# Design review: an antibody Fv against a Planctomycetota response regulator

The binder covered a patch of helices, strands and loops on a response regulator from Planctomycetota, where hydrophobic side chains lay among charged ones. All structures and binding effects described here were computed, and none was measured.

Target sequence: MNNILIVDDECQIREVIKFFLEKQGYRIFEASNGFKAIELCKLNEFDAVIADIYMPGMDGIKFIEELLKFSPKTKVIAISGGEQCHFFSSGLPLASAMHRGALYSLKKPINMEELLNIIKEIVVSES

Starting Fv: VH: QVQLQQPGAELVKPGASVKLSCKASGYSFLFSSMHWVKQRPGHGLEWIGEIHLRSGFTNYNEKIQKKATLTADKSSSTAFMQLSSLTSEDSAVYYCARLNRVRLDYVWGAGTTVTVSS VL: DILLTQSPAILSVSPGERVSFSCRASQSVYLYLHWYQQRTNGSPRLLIKYVNDLMSGIPSRFSGSGSGTDFTLSINSVESEDIANYYCQQTYSSPLTFGSGTKLEIK

The predicted pose of the binder on its target:
């Protein structure tokens, strides 16, 4: 059983993703903010973490930065508004983390088949 | 398993440019980055930079005078490093190393020996 | 930039002895510390990723440990095939950096 954490402040988005992924056999955990997400990641090992980085207050970016300090092997799927170039052109520590290979990105609106394909890639290589 | 093919040697004149290739064999790696490392005789390993193969994003070692330009051709699974304005200090072995983002490990090429000689 | 200091520059040991290689980072690299072996005229070979994760095909006599800024690579019973240079590498912060290396010699 593979454990997946969804971090997004919009519960409707989390519900849609959770429903889709649970039907595929994944166990889903949820967090509405980065502080709760860090607590969960310290208590659980997740095979993937899906995080909205454009949550108010840059909470998603801070969460990803903190997570990768203590859990470098955790795969993070960042949900963005399609502004991947901003990650690369900024001096943010997150841009550096994206080049270490632990960070994947998807842009909104979320294509559920694309999301599933990324997760399957991660899970197959881990087993 | 990914294997990286690099030409064995390049002989170039001072002031010229050279374009080094690194061809990946095996299946496609959409979530990979290619790193380049320089090793001069009697010196350690020096990271030059990386290119993210999906996005084309590059990140260079800012502490070194920029001599390198990294590019990639997705259709041929080949990454390139162009070195410009060559001097004798650029004589070195140049390695490519592909980060496998799923396994979180590197696969290294055998290196290309670049000799800058009049 | 994160400086990785490896000491000593040369280790000379007898076959069968235990040897340890030291790598100290100028600031925390968390778990983003890796070890490489490079034999004469060979390319670098990744031995251990993320402090202590031994790569497939690497003999079990190799192990890694450490925390914070201090890291150790160990060979519990050195063999003649282990003659090489050993480098640590950090991948936490750009630019990625390597240590200066430690050469292992067998008496």
């Amino acid at each position: 059983m593979n454990n997946i954490l969804i971090v997004d402040d919009e519960c409707q988005i989390r519900e849609v993703i959770k429903f889709f992924l649970e039907k595929q056999g994944y166990r889903i955990f949820e967090a509405s903010n980065g502080f709760k997400a860090i607590e969960l990641c310290k208590l659980n090992e997740f095979d993937a973490v899906i995080a909205d980085i454009y949550m108010p207050g840059m909470d998603g970016i801070k969460f990803i930065e903190e997570l990768l300090k203590f859990s470098p092997k955790t795969k993070v799927i960042a949900i963005s508004g399609g502004e991947q170039c901003h990650f690369f052109s900024s001096g943010l520590p997150l841009a550096s983390a994206m080049h270490r290979g632990a960070l994947y990105s998807l842009k909104k609106p979320i294509n559920m088949e694309e999301l599933l394909n990324i997760i399957k890639e991660i899970v197959v290589s881990e087993s | 398993q990914v294997q990286l093919q690099q030409p064995g040697a390049e002989l170039v004149k001072p002031g010229a440019s050279v374009k080094l290739s690194c061809k990946a064999s095996g299946y496609s790696f959409l979530f990979s980055s290619m790193h380049w490392v320089k090793q001069r005789p009697g010196h350690g390993l020096e990271w030059i930079g990386e290119i993210h193969l999906r996005s084309g994003f590059t990140n260079y070692n800012e502490k070194i005078q920029k001599k390198a330009t990294l590019t990639a051709d997705k259709s041929s699974s080949t990454a390139f490093m162009q070195l410009s304005s060559l001097t004798s200090e650029d004589s070195a072995v140049y390695y490519c190393a592909r980060l496998n983002r799923v396994r979180l490990d590197y696969v290294w090429g055998a290196g290309t020996t670049v000799t800058v000689s009049s | 930039d994160i400086l990785l200091t490896q000491s000593p520059a040369i280790l000379s040991v007898s076959p069968g002895e235990r040897v340890s290689f030291s790598c100290r980072a100028s600031q925390s690299v968390y778990l983003y510390l890796h070890w490489y072996q490079q034999r004469t005229n060979g390319s670098p070979r990744l031995l251990i990723k993320y402090v202590n994760d031994l790569m497939s095909g690497i003999p079990s006599r190799f192990s890694g440990s450490g925390s914070g800024t201090d890291f150790t690579l160990s060979i519990n019973s050195v063999e003649s095939e282990d003659i090489a240079n050993y480098y640590c590498q950090q991948t936490y912060s750009s630019p990625l950096t390597f240590g200066s290396g430690t050469k292992l010699e067998i008496k």

Binder residues are marked HC (heavy chain) or LC (light chain), and unmarked residues belong to the target. Numbering is sequential along each chain and follows no antibody scheme.

## 1. HC F57M and LC T91W/S93H

HC Phe57 in CDR-H2 rested on Phe88, while LC Thr91 and LC Ser93 in CDR-L3 grazed Arg100 and Ser96, respectively. There was reason to expect much weaker binding than with the starting design. No reliable pose emerged, so lost aromatic packing and crowding in CDR-L3 remained only possible explanations.

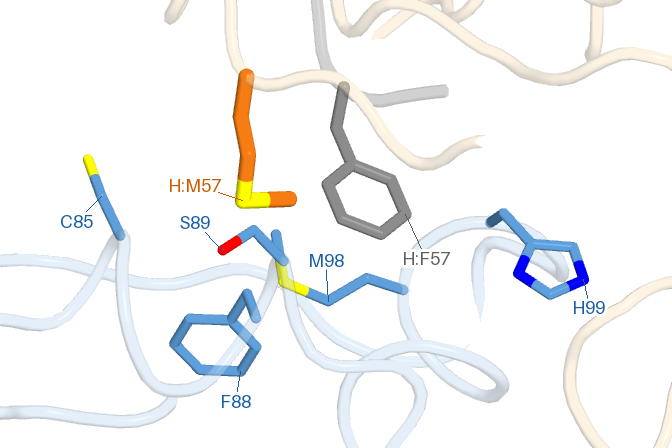
HC F57M with target Phe88, Met98 and His99, showing the old side chain in gray, the new one in orange and target residues in blue. Throughout, dashed lines are the polar contacts of just the one model drawn; the description keeps to bonds found in a majority of the models.

## 2. HC F31L/F57L and LC D53W

HC Phe31 in CDR-H1 touched Tyr104, HC Phe57 touched Phe88, and LC Asp53 in CDR-L2 formed a salt bridge with Lys73. Against the starting design, the variant lost heavily on predicted affinity. It could not be placed with confidence, perhaps because aromatic rings and a charge pair were removed together.

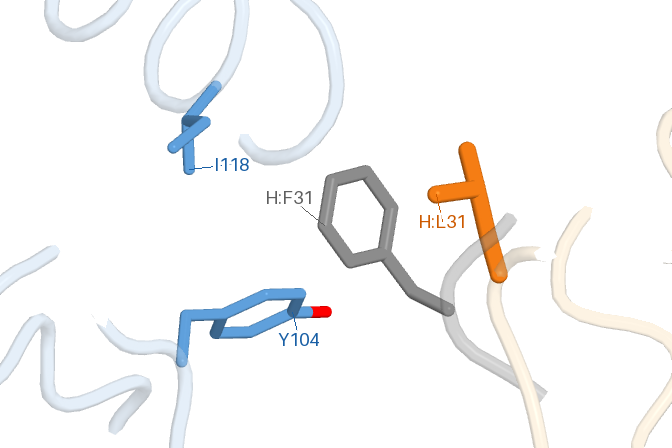
HC F31L, laid onto the earlier design's pose, with target Tyr104 and Ile118.

## 3. HC V102Q and LC Y32E

HC Val102 in CDR-H3 touched Ser125 and hydrogen-bonded through its backbone to Lys75. LC Tyr32 in CDR-L1 hydrogen-bonded to the Leu68 backbone and lay against Leu68, Pro72 and Arg100. The variant was modelled as a far worse binder than the starting design. Its pose was uncertain, though flexible polar side chains may have packed poorly here.

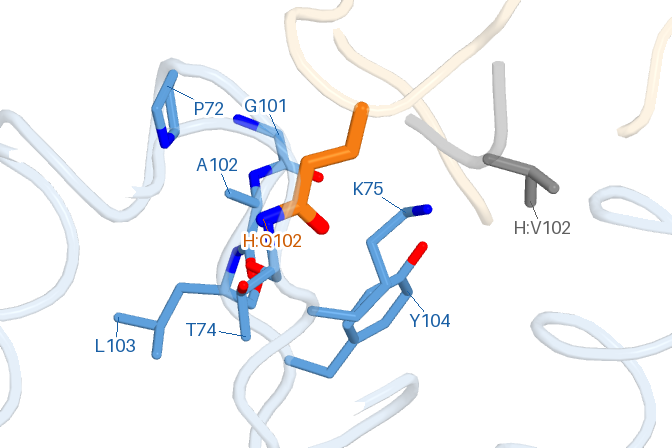
HC V102Q, laid onto the earlier design's pose, with target Lys75, Leu103 and Tyr104.

## 4. LC Y92F

LC Tyr92 in CDR-L3 hydrogen-bonded through its backbone to Arg100. Removing its hydroxyl seemed to help predicted binding, and the edit was carried forward.

The pose shifted: LC Phe92 settled against Lys69, HC Phe31 left Tyr104 for Leu103 and Ile118, and HC Arg101 moved its packing from Gly101 to Leu103. HC Glu50 lost contact with His99. The gain may have come from this wider hydrophobic repacking.

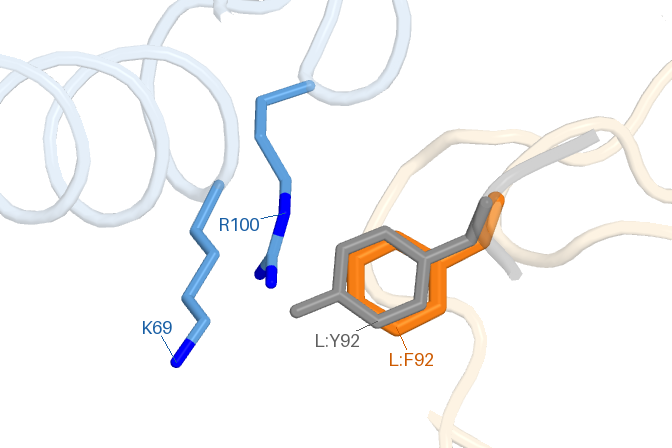
LC Y92F with target Lys69 and Arg100.

## 5. HC L30R/R54D and LC Y32L

HC Leu30 in CDR-H1 touched Glu121, and HC Arg54 in CDR-H2 had no lasting partner. LC Tyr32 still engaged Leu68 and Pro72. These edits were expected to make binding much weaker than in the best design so far.

HC Arg30 formed a salt bridge with Glu121 and HC Asp54 brushed Tyr104, but LC Leu32 kept only Pro72, and HC Arg101 stopped packing against Leu103. The losses may have outweighed the new charge pair, although no edit was isolated.

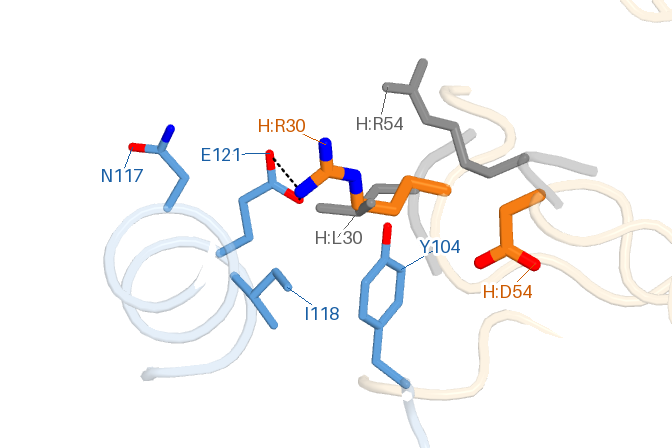
HC L30R/R54D with target Tyr104, Ile118 and Glu121.

## 6. HC F31Y/T58I and LC Y30R

HC Phe31 sat among Leu103, Ile118, Glu121 and Ile122. HC Thr58 in CDR-H2 skimmed His99, and LC Tyr30 in CDR-L1 leaned on Lys69. Against the best design so far, the variant lost badly on predicted affinity. No dependable pose was found. A hydroxyl in hydrophobic surroundings or an arginine beside a lysine could each have been costly.

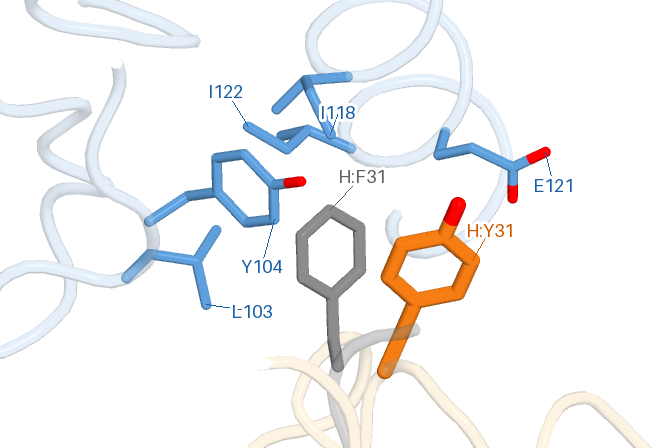
HC F31Y, laid onto the earlier design's pose, with target Leu103, Ile118 and Ile122.

## 7. LC D53N

LC Asp53 lay against Lys73 and paired with its charge. The variant was predicted to be a far worse binder than the best design so far, and it had no reliable pose. Since asparagine keeps roughly the shape of aspartate without the charge, this lone edit suggested that the salt bridge mattered.

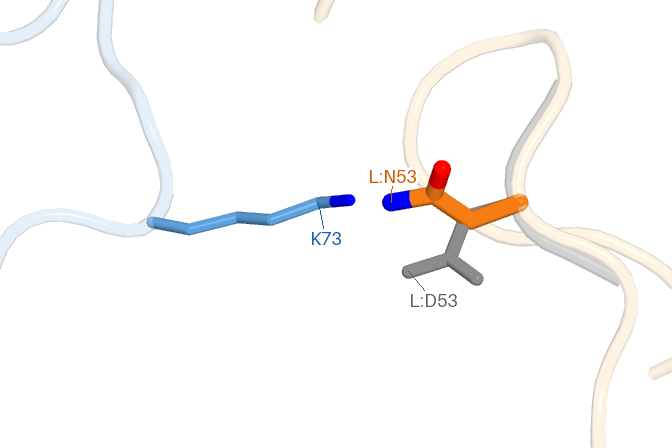
LC D53N, laid onto the earlier design's pose, with target Lys73.

## 8. HC L30W/R103H

HC Leu30 touched Glu121, while HC Arg103 in CDR-H3 touched Ser125 and hydrogen-bonded to its backbone. The pair seemed to hurt computed binding severely. Yet HC Trp30 added Ile118, and HC His103 preserved the Ser125 interactions. The contacts did not explain the loss.

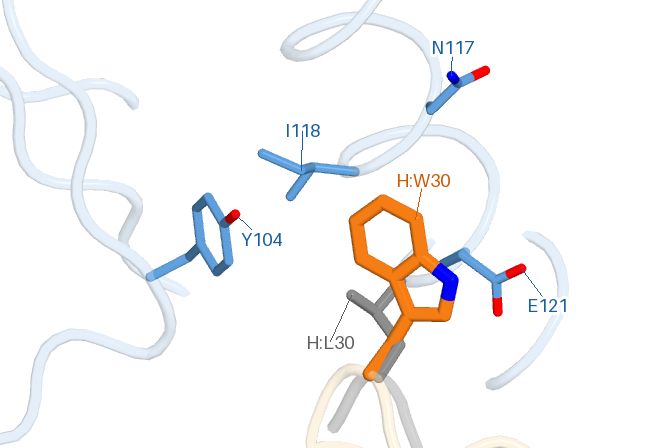
HC L30W with target Tyr104, Ile118 and Glu121.

## 9. HC F31N/V102Y and LC Y50I

HC Phe31 and HC Val102 shared Leu103 and Ile122 among their partners, and LC Tyr50 in CDR-L2 covered Pro72 and Lys73. There was reason to expect far weaker binding from these edits. The pose was unresolved. A polar asparagine and a bulky tyrosine may have fitted the hydrophobic patch poorly, and losing the LC ring may also have contributed.

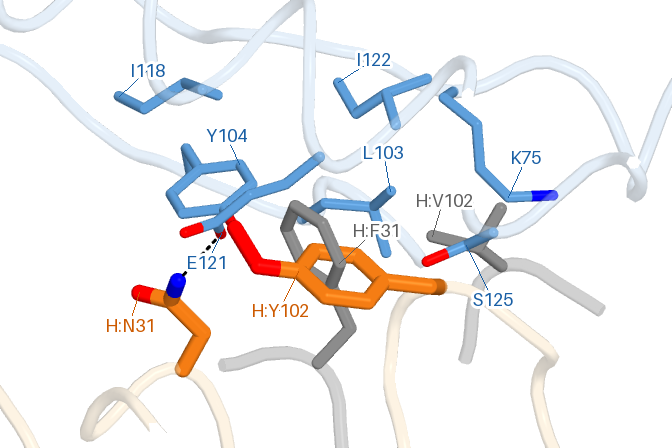
HC F31N/V102Y with target Lys75, Leu103, Ile118 and Ile122.

## 10. HC L30R/R103H/L104Y

HC Leu30 contacted Glu121, HC Arg103 held Ser125, and HC Leu104 in CDR-H3 rested on Lys73. The variant fell far behind the best design so far on predicted affinity.

In a shifted pose, HC Arg30 paired with Glu121, HC His103 moved to Glu126 and the Val124 backbone, and HC Tyr104 found no stable partner. Packing on His99, Ser125 and Lys69 was lost elsewhere, suggesting that the shift cost more than the salt bridge supplied.

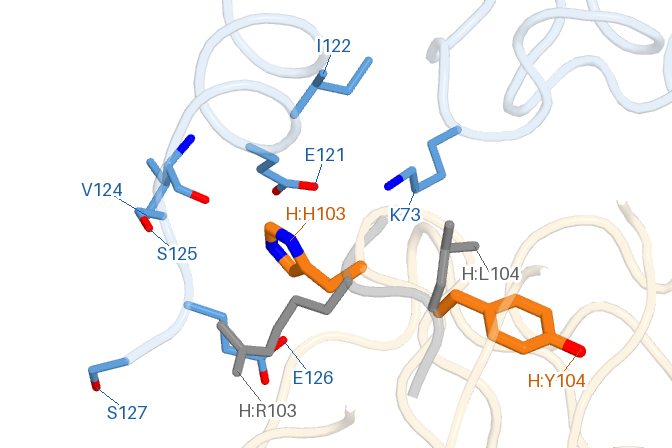
HC R103H/L104Y with target Lys73, Val124, Ser125 and Glu126.

## 11. HC L30R/R54D/L99E

HC Leu30 touched Glu121, while neither HC Arg54 nor HC Leu99 in CDR-H3 had a persistent target contact. The variant was modelled as a better binder than the best design so far, and all its edits were kept.

HC Arg30 formed the Glu121 salt bridge and reached Ile118. HC Asp54 grazed Tyr104, which HC Phe31 also regained. HC Glu99 made no lasting contact, though added negative charge may have suited the site's basic residues. Step 5 shared HC L30R/R54D, so the difference pointed to adding HC L99E, retaining LC Tyr32, or both.

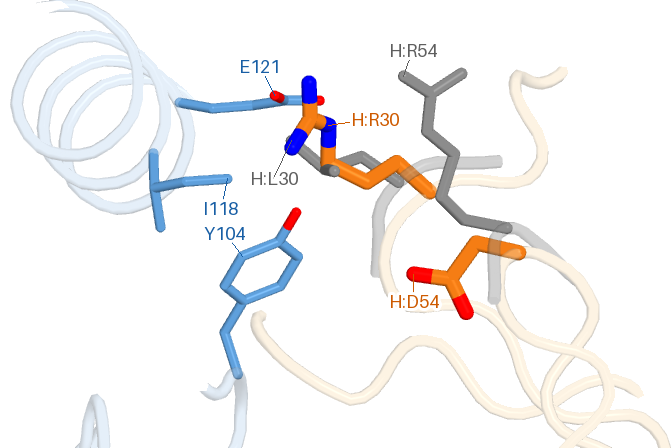
HC L30R/R54D with target Tyr104, Ile118 and Glu121.

## 12. HC L104D and LC Y32L

HC Leu104 lay against Lys73, and LC Tyr32 touched Leu68 and Pro72 while hydrogen-bonding to the Leu68 backbone. Together the edits seemed to help predicted binding, and both were carried forward.

HC Asp104 had no regular partner, and LC Leu32 retained only Pro72. Elsewhere, HC Asp54 gained a hydrogen bond to Tyr104, and HC Phe57 reached Leu94 and Met98. HC Arg30 lost some packing but kept its salt bridge, and HC Arg101 lost a hydrogen bond to the Leu103 backbone. The benefit may therefore have arisen indirectly, through CDR-H2. LC Y32L had also appeared in the losing step 5, so it could not be called favorable by itself.

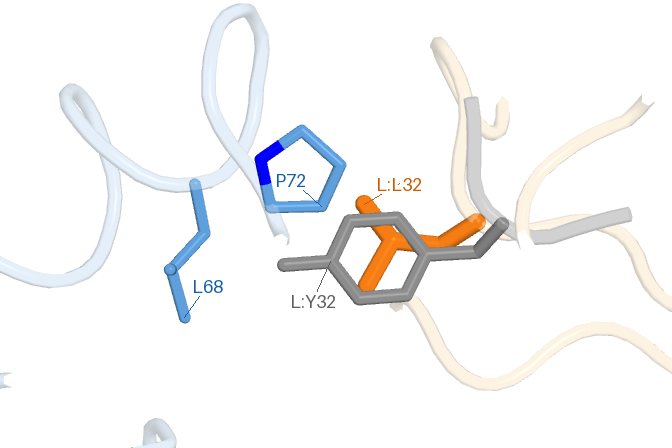
LC Y32L with target Leu68 and Pro72.

## 13. HC F31Y and LC Y50E

HC Phe31 contacted Leu103, Tyr104, Ile118 and Glu121, and LC Tyr50 covered Pro72 and Lys73. Binding was expected to be much weaker with these edits.

The pose moved, HC Tyr31 missed Leu103, and HC Asp54 lost its hydrogen bond. LC Glu50 formed a salt bridge with Lys73, but LC Asp53 stopped packing there. Another acid for an already paired lysine apparently did not offset the disruption.

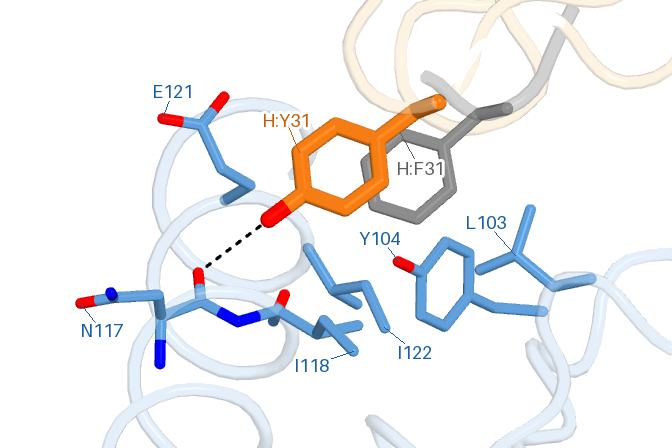
HC F31Y with target Leu103, Tyr104, Ile118 and Glu121.

## 14. HC R30V/H52T and LC Y50E

HC Arg30 touched Tyr104 and paired with Glu121, HC His52 in CDR-H2 met Met98, and LC Tyr50 lay over Pro72 and Lys73. Against the best design so far, the variant lost by a wide margin on computed affinity. It gave no trustworthy pose, plausibly because a salt bridge and ring packing were given up at once.

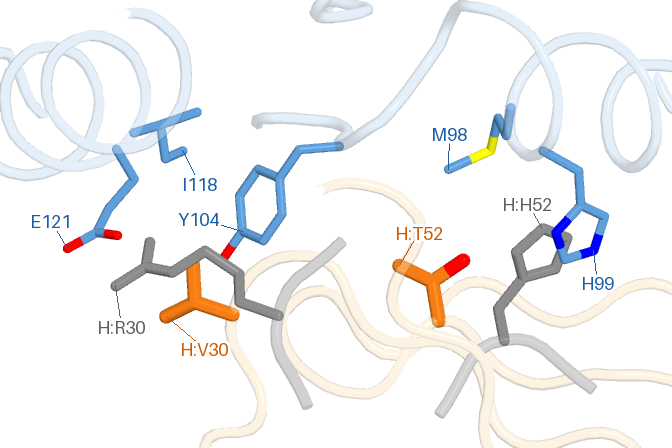
HC R30V/H52T with target Met98, Tyr104 and Glu121.

## 15. HC F31S

HC Phe31 nestled among Leu103, Tyr104, Ile118 and Glu121. The serine variant was predicted to be a worse binder than the best design so far.

HC Ser31 kept only Tyr104, HC Val102 traded Leu103 for Tyr104 and Glu121, and HC Asp54 lost its hydrogen bond. This isolated edit suggested that a small polar side chain could not replace the ring's hydrophobic coverage.

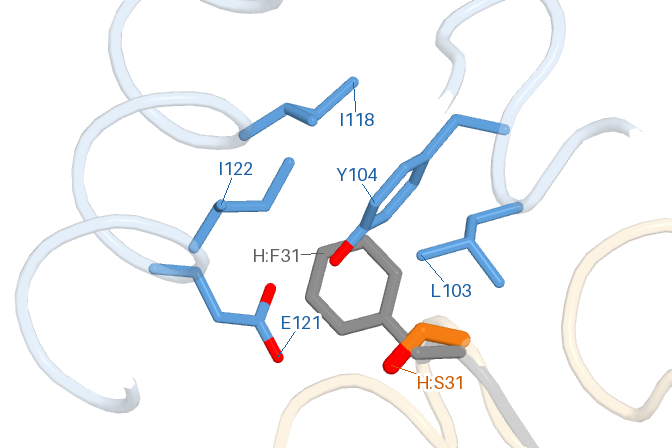
HC F31S with target Leu103, Tyr104, Ile118 and Glu121.

## 16. HC N59Y and LC Y30Q

HC Asn59 in CDR-H2 touched His99, and LC Tyr30 rested on Lys69. The edits seemed to hurt modelled binding greatly.

HC Tyr59 hydrogen-bonded to the backbones of Ala95 and His99, and LC Gln30 stayed on Lys69. CDR-H3 rearranged its hydrogen bonds, HC Val102 lost Ile122, and HC Asp54 lost its bond to Tyr104. These mixed changes did not clearly account for so large a drop.

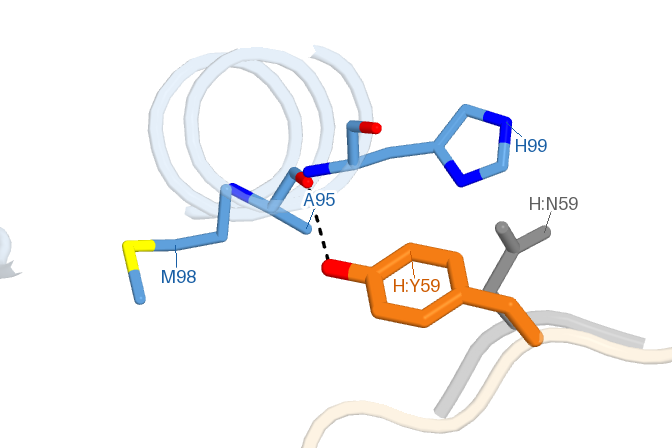
HC N59Y with target Ala95, Met98 and His99.

## 17. HC R30L and LC Y30L/L31Q

HC Arg30 engaged Tyr104 and Glu121. In CDR-L1, LC Tyr30 touched Lys69, and LC Leu31 touched Phe70 and Pro72. There was reason to expect far weaker binding. The variant could not be reliably positioned, perhaps because it gave up a salt bridge on one chain and nonpolar packing on the other.

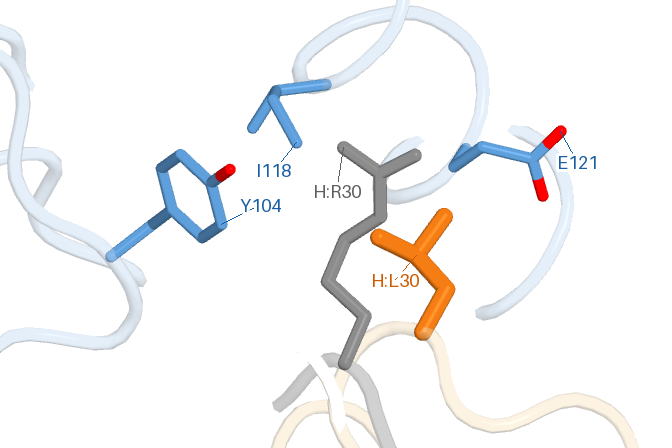
HC R30L with target Tyr104, Ile118 and Glu121.

## The best design overall

The design from step 12 finished best, carrying HC L30R/R54D/L99E/L104D and LC Y32L/Y92F. It was predicted to bind far better than the start, with a confidently modelled interface.

Final Fv: VH: QVQLQQPGAELVKPGASVKLSCKASGYSFRFSSMHWVKQRPGHGLEWIGEIHLDSGFTNYNEKIQKKATLTADKSSSTAFMQLSSLTSEDSAVYYCARENRVRDDYVWGAGTTVTVSS VL: DILLTQSPAILSVSPGERVSFSCRASQSVYLLLHWYQQRTNGSPRLLIKYVNDLMSGIPSRFSGSGSGTDFTLSINSVESEDIANYYCQQTFSSPLTFGSGTKLEIK

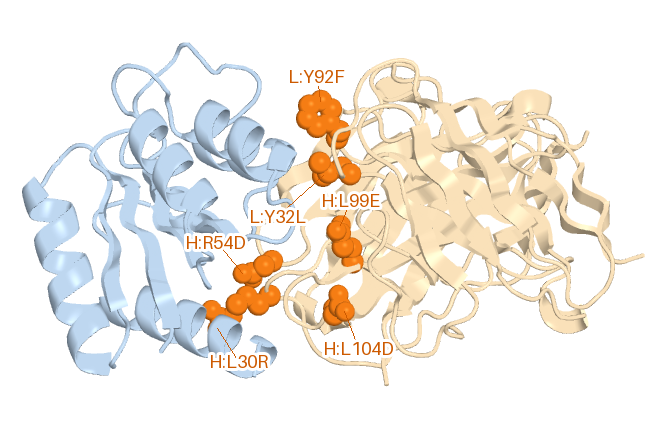
The final complex, with the target pale blue, the binder pale orange and side chains that differ from the start as orange spheres.

## What this target wanted from a binder

The predictions favored an acid at LC 53 for Lys73, phenylalanine at HC 31 for the patch around Leu103, Tyr104 and Ile118, and phenylalanine over tyrosine at LC 92 beside Lys69. Each preference was supported by a single edit.

With less certainty, they favored arginine at HC 30 for Glu121, aspartate at HC 54 for Tyr104, and acids at HC 99 and HC 104, all gained only in combinations. The favored interface also kept nonpolar packing from HC Phe57 on Leu94, Ala95 and Met98, HC Val102 on Leu103 and Ile122, and LC Tyr30, LC Leu31, LC Leu32 and LC Tyr50 along the stretch from Lys69 to Lys73.

The predictions argued against neutralizing LC Asp53 or making HC 31 small and polar. Every combination that replaced HC Phe31, HC Phe57, HC Val102, HC Arg103, LC Tyr30 or LC Tyr50 also fared poorly. A new salt bridge or hydrogen bond did not reliably improve predicted binding, so each needed weighing against changes across the whole interface.